# Substitutions in an antibody against a PTS transporter subunit

The starting design is an antibody Fv modelled against a helical face of PTS lactose/cellobiose transporter subunit IIA from Ligilactobacillus salivarius.

Starting design: VH: QVQLQQSGPELEKPGASVKISCKASGYTSISLRINWVKQSHGKSLEWIGLIKPESGKTSYNQKFRGKATLTVDKSSSTAYMDLLSLTSEDSAVYFCARYNVLSDSLDYWGSGTPVTVSS VL: DIELTQSPAIMSASPGEKVTMTCSASSSVDDFHWYQQKSGTSPKRWIYDASNLASGVPGRFSGSGSGNSYSLTISSVEAEDDATYYCQQSGSLPSTFGSGTKVEIK

Target: MEETVTKNKEKNLQLVMSIIVDAGNAKALAVKAIKEAKIGNQDTAQATLRKARDVLTDAHNAQTEMLMQEAQENYDVVTLLTVHSQEHLMTAITYCDLATDFIDIYNKLNKF

A model of the two together, with the target as the first chain:
Amino acid sequence: MEETVTKNKEKNLQLVMSIIVDAGNAKALAVKAIKEAKIGNQDTAQATLRKARDVLTDAHNAQTEMLMQEAQENYDVVTLLTVHSQEHLMTAITYCDLATDFIDIYNKLNKF
Amino acid sequence: QVQLQQSGPELEKPGASVKISCKASGYTSISLRINWVKQSHGKSLEWIGLIKPESGKTSYNQKFRGKATLTVDKSSSTAYMDLLSLTSEDSAVYFCARYNVLSDSLDYWGSGTPVTVSS
Amino acid sequence: DIELTQSPAIMSASPGEKVTMTCSASSSVDDFHWYQQKSGTSPKRWIYDASNLASGVPGRFSGSGSGNSYSLTISSVEAEDDATYYCQQSGSLPSTFGSGTKVEIK
Repeated sequence: MEETVTKNKEKNLQLVMSIIVDAGNAKALAVKAIKEAKIGNQDTAQATLRKARDVLTDAHNAQTEMLMQEAQENYDVVTLLTVHSQEHLMTAITYCDLATDFIDIYNKLNKF
Repeated sequence: QVQLQQSGPELEKPGASVKISCKASGYTSISLRINWVKQSHGKSLEWIGLIKPESGKTSYNQKFRGKATLTVDKSSSTAYMDLLSLTSEDSAVYFCARYNVLSDSLDYWGSGTPVTVSS
Repeated sequence: DIELTQSPAIMSASPGEKVTMTCSASSSVDDFHWYQQKSGTSPKRWIYDASNLASGVPGRFSGSGSGNSYSLTISSVEAEDDATYYCQQSGSLPSTFGSGTKVEIK
């Protein structure tokens, strides 16, 4: 019983940490995509943004697993780190969505 | 810090199969993206493929389709590579390496698993 | 597949010498890296994105290039630089490696 609780705590910590890392990487890739578009590298910008969204999907899948446990009433303790992971995920989603628009803007600006 | 520990040396007969493991440790072991690399005769490096831990999706070098199969066990943070129908040409050291999504580089490498196929 | 041609395959150098090795790609690539491998050990990421030194890499190393032509330079070689250096492209699948440049320090 104690061993099972410890194993579940470790798995949940790994989920929380994976969200933070994947969301952070997705945001960094979105920033890189915008920078590539700014200097006229449109194809590279689009490829980098697709990679950012792929990484973001991994973070979302980890969040979905946590939400499924709550829907089954298998609640875990909410920590500051848990909240921090959700902040990273939300900002990464927003940044990737805005990066789409920034790339489009730079594409138009680079056409004469 | 991520550490990648690989299973030990293998000595096999032609036609056999072998399963190589790569155990990850660290905070984000379940989100690791593992690439596999073959090194023949201490020289040539060949990219075998990658596996994404969350989806189990793989991408293979066409040269290794049918030879190598990549899997992941998320609960143990272990990546696996199965080599099938071994021949002497499969004798090599096989590495797992962490794929860094920001640079597309392999930033940490396992210790390597020597595989020897004797005739 | 993008072929990477490293030159030279083997070079000898005395401590203090400047050495340069090259890696040519069969077509233009975006993501290009260098790895150092000492005998009997695993490769280590040495230079990533053509010019960024990995953590712990001495400042005497530098990387440059773009498109299909890349180089690694050691400004003043030391005995510990005795190793094989591999280039890699990761911008196009399958990822490919050069055949290596073996640096032998006299």

H: and L: mark the binder's heavy and light chains; unprefixed residues belong to the target. Numbering is sequential along each chain.

CDR-H1 lies along the target from Gln14 to Asp22, while CDR-H3 rests against Asn25, Leu29 and Val55. Salt bridges join H:Arg33 to Asp22 and Asp58, H:Lys52 to Asp54, and H:Asp104 to Lys51.

All structures and effects on binding are computed, not measured. Each step modifies the reference, the best design so far.

## 1. H:S31Y and H:P53I

Problem: What would you expect from applying H:S31Y and H:P53I?

Solution: Stronger binding is expected; both carry forward. H:Ser31 only grazes Ser18 and Asp22, whereas tyrosine packs against Ser18, Asp58 and Asn61 and hydrogen-bonds to the Ala62 backbone. H:Ser29 gains a hydrogen bond to Asp22, though some nearby packing is lost. Neither residue at H:53 makes steady contact, so the ring's longer reach is the likelier, unproven, cause.

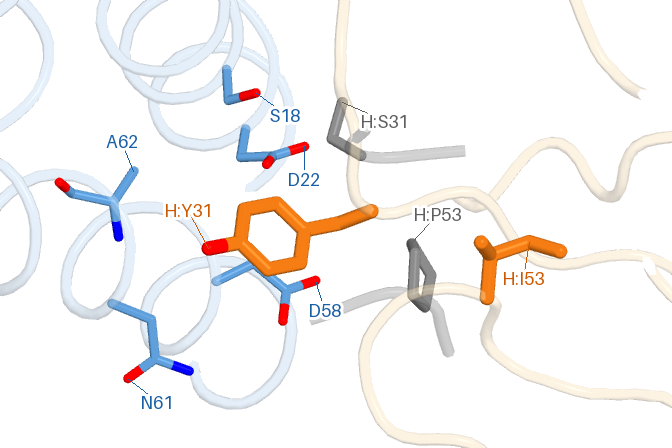
H:S31Y and H:P53I, with old side chains gray, new ones orange, and target Ser18, Asp58, Asn61 and Ala62 blue. The close-ups each come from a single predicted structure, whose polar contacts are dashed; a bond that most other predictions lack is treated as absent in the text.

## 2. H:I30L and L:D30Q

Problem: What happens to predicted affinity when H:I30L and L:D30Q are introduced?

Solution: Predicted affinity falls, and the reference stays. There, H:Ile30 touches Gln14 and L:Asp30 hydrogen-bonds to Thr44. Different branching or extra length may disturb these fits, but the variant cannot be placed reliably.

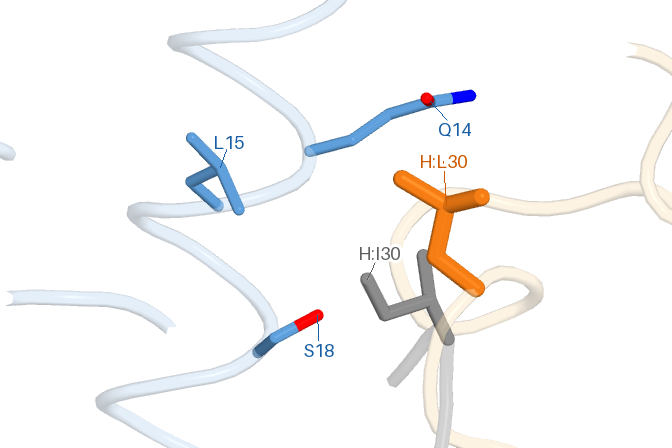
H:I30L beside target Gln14, Leu15 and Ser18.

## 3. H:S29K and H:R33G

Problem: Is the variant with H:S29K and H:R33G predicted to bind less well than the reference?

Solution: Yes, much weaker binding is predicted, so neither is kept. H:Ser29 sits against Val21 and bonds to Asp22, while H:Arg33 now pairs with Asp54 and Asp58. The new pose is uncertain; lysine may crowd the serine's site, or glycine may loosen the loop.

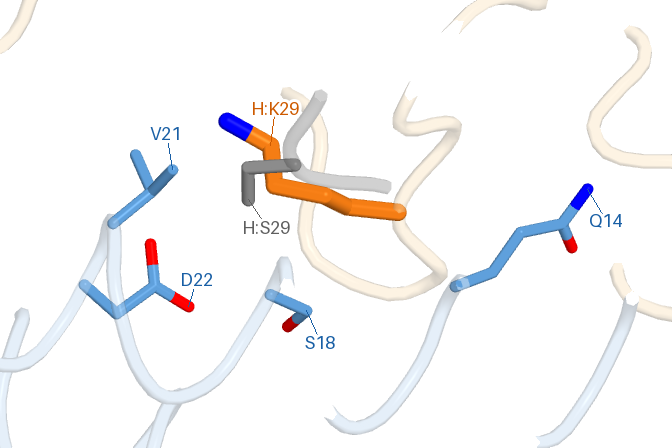
H:S29K beside target Ser18, Val21 and Asp22.

## 4. H:Y31F and L:D31S

Problem: What would you expect from H:Y31F with L:D31S?

Solution: Far weaker binding is expected; the reference stands. Phenylalanine lacks the hydroxyl that bonds to Ala62, and serine cannot reproduce the L:Asp31 salt bridge to Lys32. Either loss could matter, and no dependable pose distinguishes them.

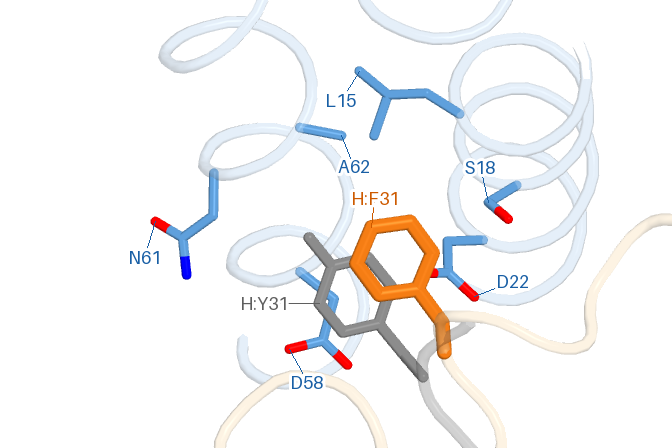
H:Y31F among target Ser18, Asp58, Asn61 and Ala62.

## 5. H:S29A and L:D30N

Problem: How does computed affinity respond to H:S29A and L:D30N?

Solution: Predicted affinity falls sharply, and both are dropped. Alanine removes the hydroxyl facing Asp22, while asparagine may alter the hydrogen bond to Thr44. These small polar contacts may matter greatly, although the variant's placement is unresolved.

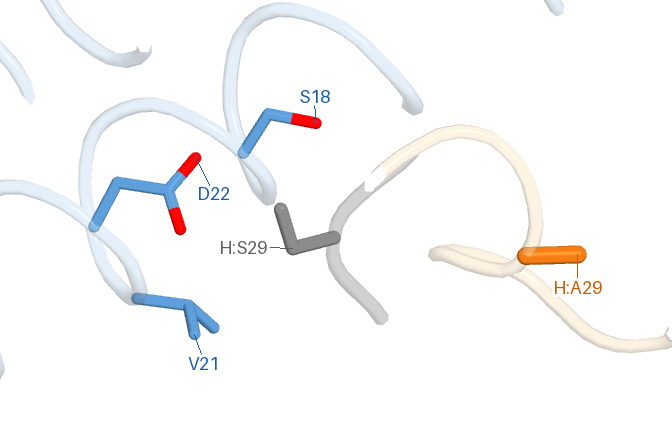
H:S29A laid onto the earlier pose, with target Ser18, Val21 and Asp22.

## 6. H:L102Y and H:D104T

Problem: Is H:L102Y with H:D104T expected to bind less well than the reference?

Solution: Yes, far weaker binding is predicted; neither is retained. H:Leu102 lies against Asn25 and Leu29, and H:Asp104 pairs with Lys51. Tyrosine may be too bulky and threonine lacks the charge, but no reliable new contacts emerge.

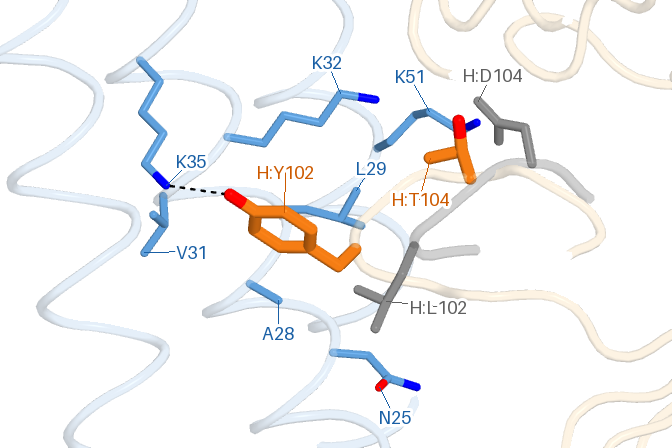
H:L102Y and H:D104T near target Asn25, Leu29, Lys32 and Lys51.

## 7. H:L102G and L:D30K

Problem: What would you expect if H:L102G and L:D30K were applied?

Solution: Much weaker binding is expected, leaving the reference unchanged. Glycine removes the side chain covering Asn25 and Leu29, and lysine reverses the charge beside Thr44. With the pose in doubt, either explanation is plausible.

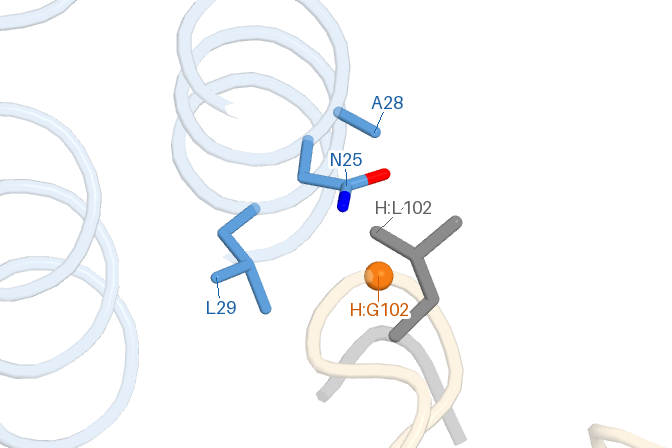
H:L102G beside target Asn25, Ala28 and Leu29.

## 8. H:L102F and H:D104E

Problem: What happens to predicted affinity with H:L102F and H:D104E?

Solution: Computed affinity drops steeply, and both are discarded. The pair preserves hydrophobicity for Leu29 and negative charge for Lys51, yet yields no convincing pose. Size and shape therefore seem to matter at one or both positions.

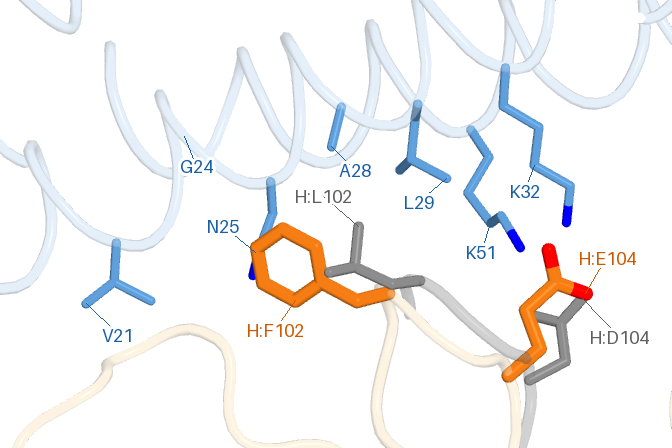
H:L102F and H:D104E laid onto the earlier pose, with target Asn25, Leu29 and Lys51.

## 9. H:R33L

Problem: Is the H:R33L variant predicted to bind less well than the reference?

Solution: No, better binding is predicted, and it becomes the reference. Leucine gives up the salt bridges to Asp54 and Asp58 and makes no lasting contact. Meanwhile, H:Ile30 shifts from Gln14 to Ser18 and Ala62, and its backbone bonds to Asp22 instead of Ser18. This resettling may outweigh the lost charge pairs.

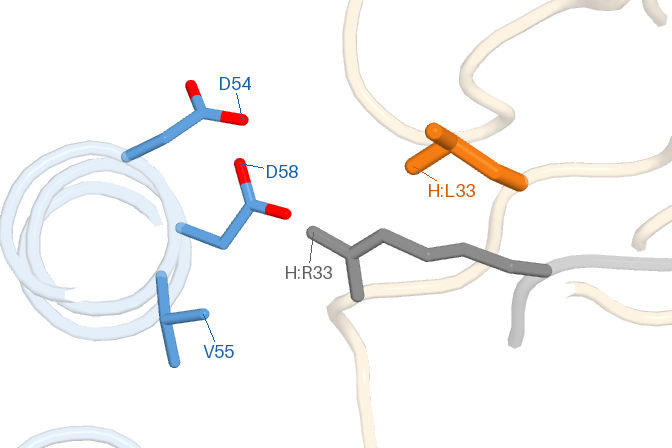
H:R33L beside target Asp54, Val55 and Asp58.

## 10. H:S29L and H:K52S

Problem: What would you expect from H:S29L and H:K52S?

Solution: Far weaker binding is expected; neither carries forward. Leucine cannot supply serine's hydrogen bond to Asp22, and removing H:Lys52 takes away salt bridges to Asp54 and Asp58. With H:Arg33 already absent, those acids may go unpartnered, though the new geometry is unclear.

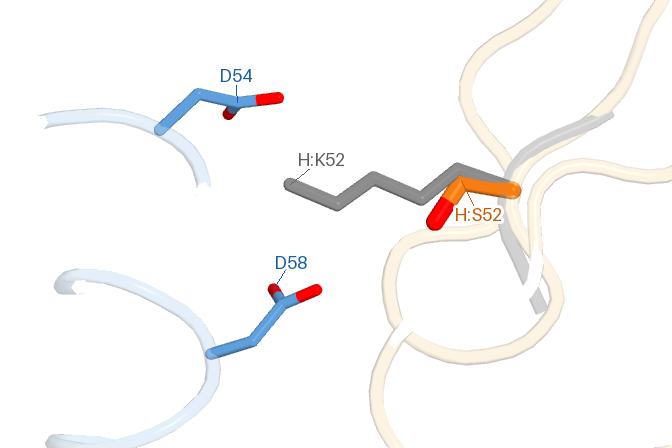
H:K52S laid onto the earlier pose, with target Asp54 and Asp58.

## 11. H:Y27F and H:L33R

Problem: What happens to predicted affinity when H:Y27F and H:L33R are introduced?

Solution: Predicted affinity rises, and both are kept. Arginine restores the bridges to Asp54 and Asp58, H:Thr28 regains Met17 and Val21, and H:Ile30 loses its step 9 contacts. Only H:Y27F separates this design from that of step 1, so it accounts for the advantage over that design. Neither ring at H:27 steadily touches the target, suggesting an indirect effect on loop shape.

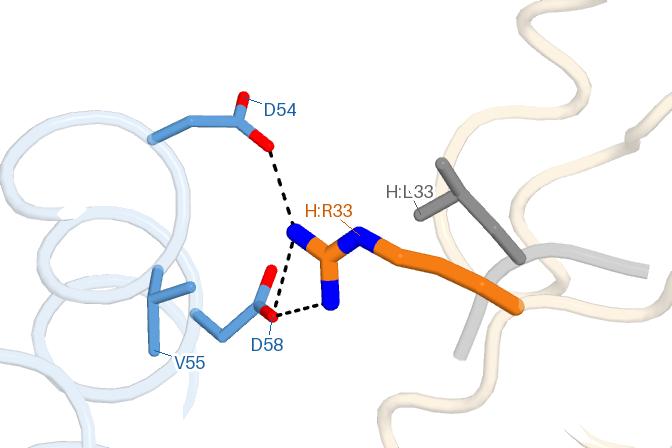
H:L33R beside target Asp54, Val55 and Asp58.

## 12. H:Y31R and H:R33L

Problem: Is H:Y31R with H:R33L expected to bind less well than the reference?

Solution: Yes, much weaker binding is predicted; the reference holds. H:Tyr31 contacts Ser18, Asp58, Asn61 and Ala62, while the variant has no trustworthy placement. Since H:R33L alone helps in step 9, losing the ring is the likelier cause, although the background differs.

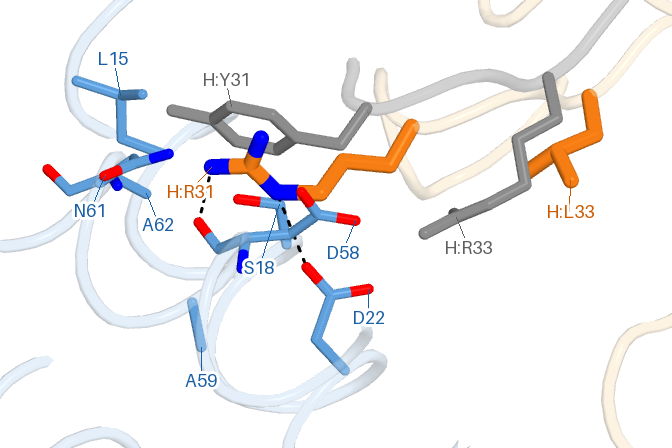
H:Y31R and H:R33L with target Ser18, Asp58, Asn61 and Ala62.

## 13. H:T28P

Problem: What would you expect from H:T28P alone?

Solution: Far weaker binding is expected, so threonine stays. It rests against Met17 and Val21. Proline restricts the backbone and may bend the loop away from them, though its position cannot be established.

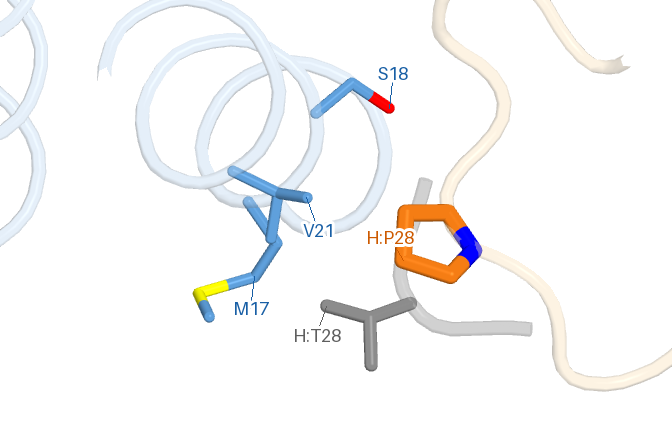
H:T28P laid onto the earlier pose, with target Met17, Ser18 and Val21.

## 14. H:I30N and H:V101A

Problem: How does computed affinity respond to H:I30N and H:V101A?

Solution: Modelled affinity falls sharply, and neither is adopted. H:Ile30 meets Gln14, and H:Val101 fits against Asn25 and Val55. A polar replacement and a smaller one plausibly erode that packing, but the resulting pose is uncertain.

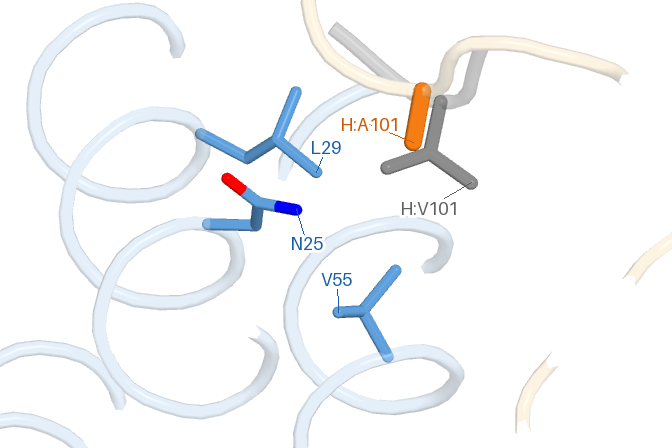
H:V101A laid onto the earlier pose, with target Asn25, Leu29 and Val55.

## 15. H:R33H and H:L102Q

Problem: Is the variant with H:R33H and H:L102Q predicted to bind less well than the reference?

Solution: Yes, a large loss is predicted; both are set aside. Histidine is unlikely to preserve the bridges to Asp54 and Asp58, and glutamine offers Leu29 a polar partner. No clear pose emerges, but the tolerance for leucine at H:33 casts more suspicion on H:L102Q.

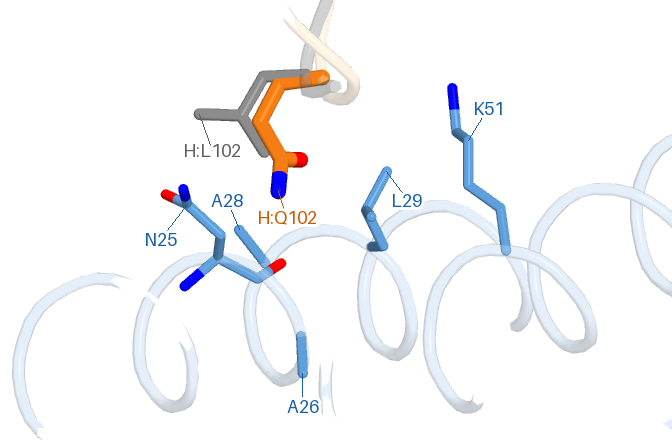
H:L102Q laid onto the earlier pose, with target Asn25, Ala28 and Leu29.

## 16. H:E54N and L:D31K

Problem: What would you expect from H:E54N with L:D31K?

Solution: Stronger binding is expected; both carry forward. H:Glu54 has no stable contact, and asparagine only brushes Asn61, but Glu65 gains a hydrogen bond from H:Tyr31 and a salt bridge from framework H:Lys74. Removing a negative charge may ease this approach. L:Lys31 replaces a glancing contact with Lys32 by a close pairing of like charges, which does not explain the gain.

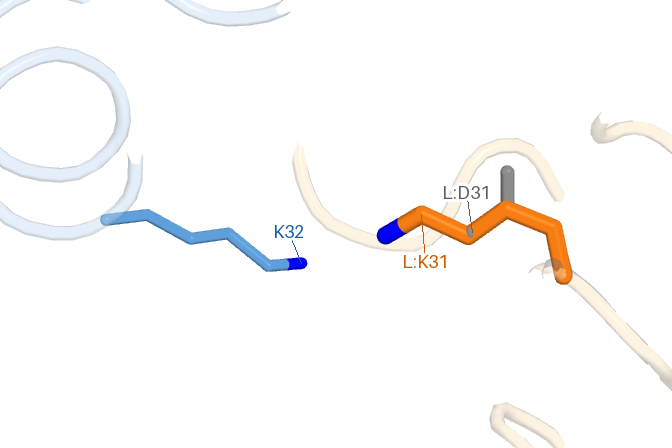
L:D31K beside target Lys32.

## What the target wants

The best design comes from step 16 and is predicted to bind far better than the start. It carries H:Y27F, H:S31Y, H:P53I, H:E54N and L:D31K.

Final design: VH: QVQLQQSGPELEKPGASVKISCKASGFTSIYLRINWVKQSHGKSLEWIGLIKINSGKTSYNQKFRGKATLTVDKSSSTAYMDLLSLTSEDSAVYFCARYNVLSDSLDYWGSGTPVTVSS VL: DIELTQSPAIMSASPGEKVTMTCSASSSVDKFHWYQQKSGTSPKRWIYDASNLASGVPGRFSGSGSGNSYSLTISSVEAEDDATYYCQQSGSLPSTFGSGTKVEIK

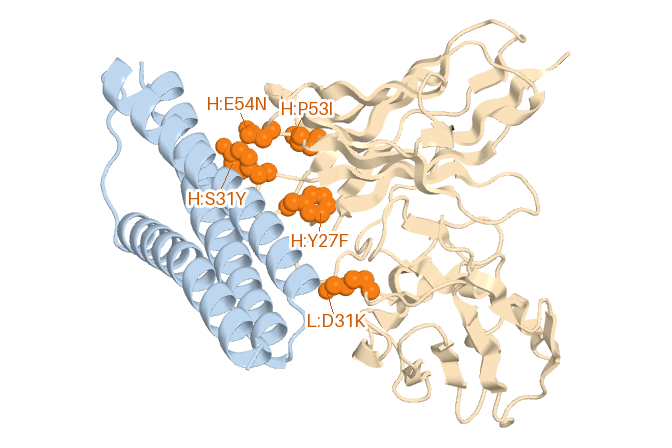
The final complex, with the target pale blue, the binder pale orange and side chains differing from the start as orange spheres.

The predictions favor an interface carried by the heavy chain, although paired substitutions leave many individual contributions uncertain. In CDR-H1, they favor H:Thr28 against Met17 and Val21, the small hydroxyl-bearing H:Ser29 at Asp22, and branched H:Ile30 at Gln14. H:Tyr31 supplies both a ring and hydrogen bonds, while H:Phe27 seems to help indirectly. In CDR-H3, they favor aliphatic H:Val101 and H:Leu102 over Asn25, Leu29 and Val55, with the short acid H:Asp104 facing Lys51.

The acidic stretch of Asp54, Asp58 and Glu65 appears to suit positive H:Lys52, H:Arg33 and H:Lys74 alongside neutral H:Asn54, though leucine also serves at H:33. The predictions argue against proline at H:28, replacing H:Ser29 or H:Tyr31, and changing the size or polarity of H:Ile30, H:Val101 or H:Leu102.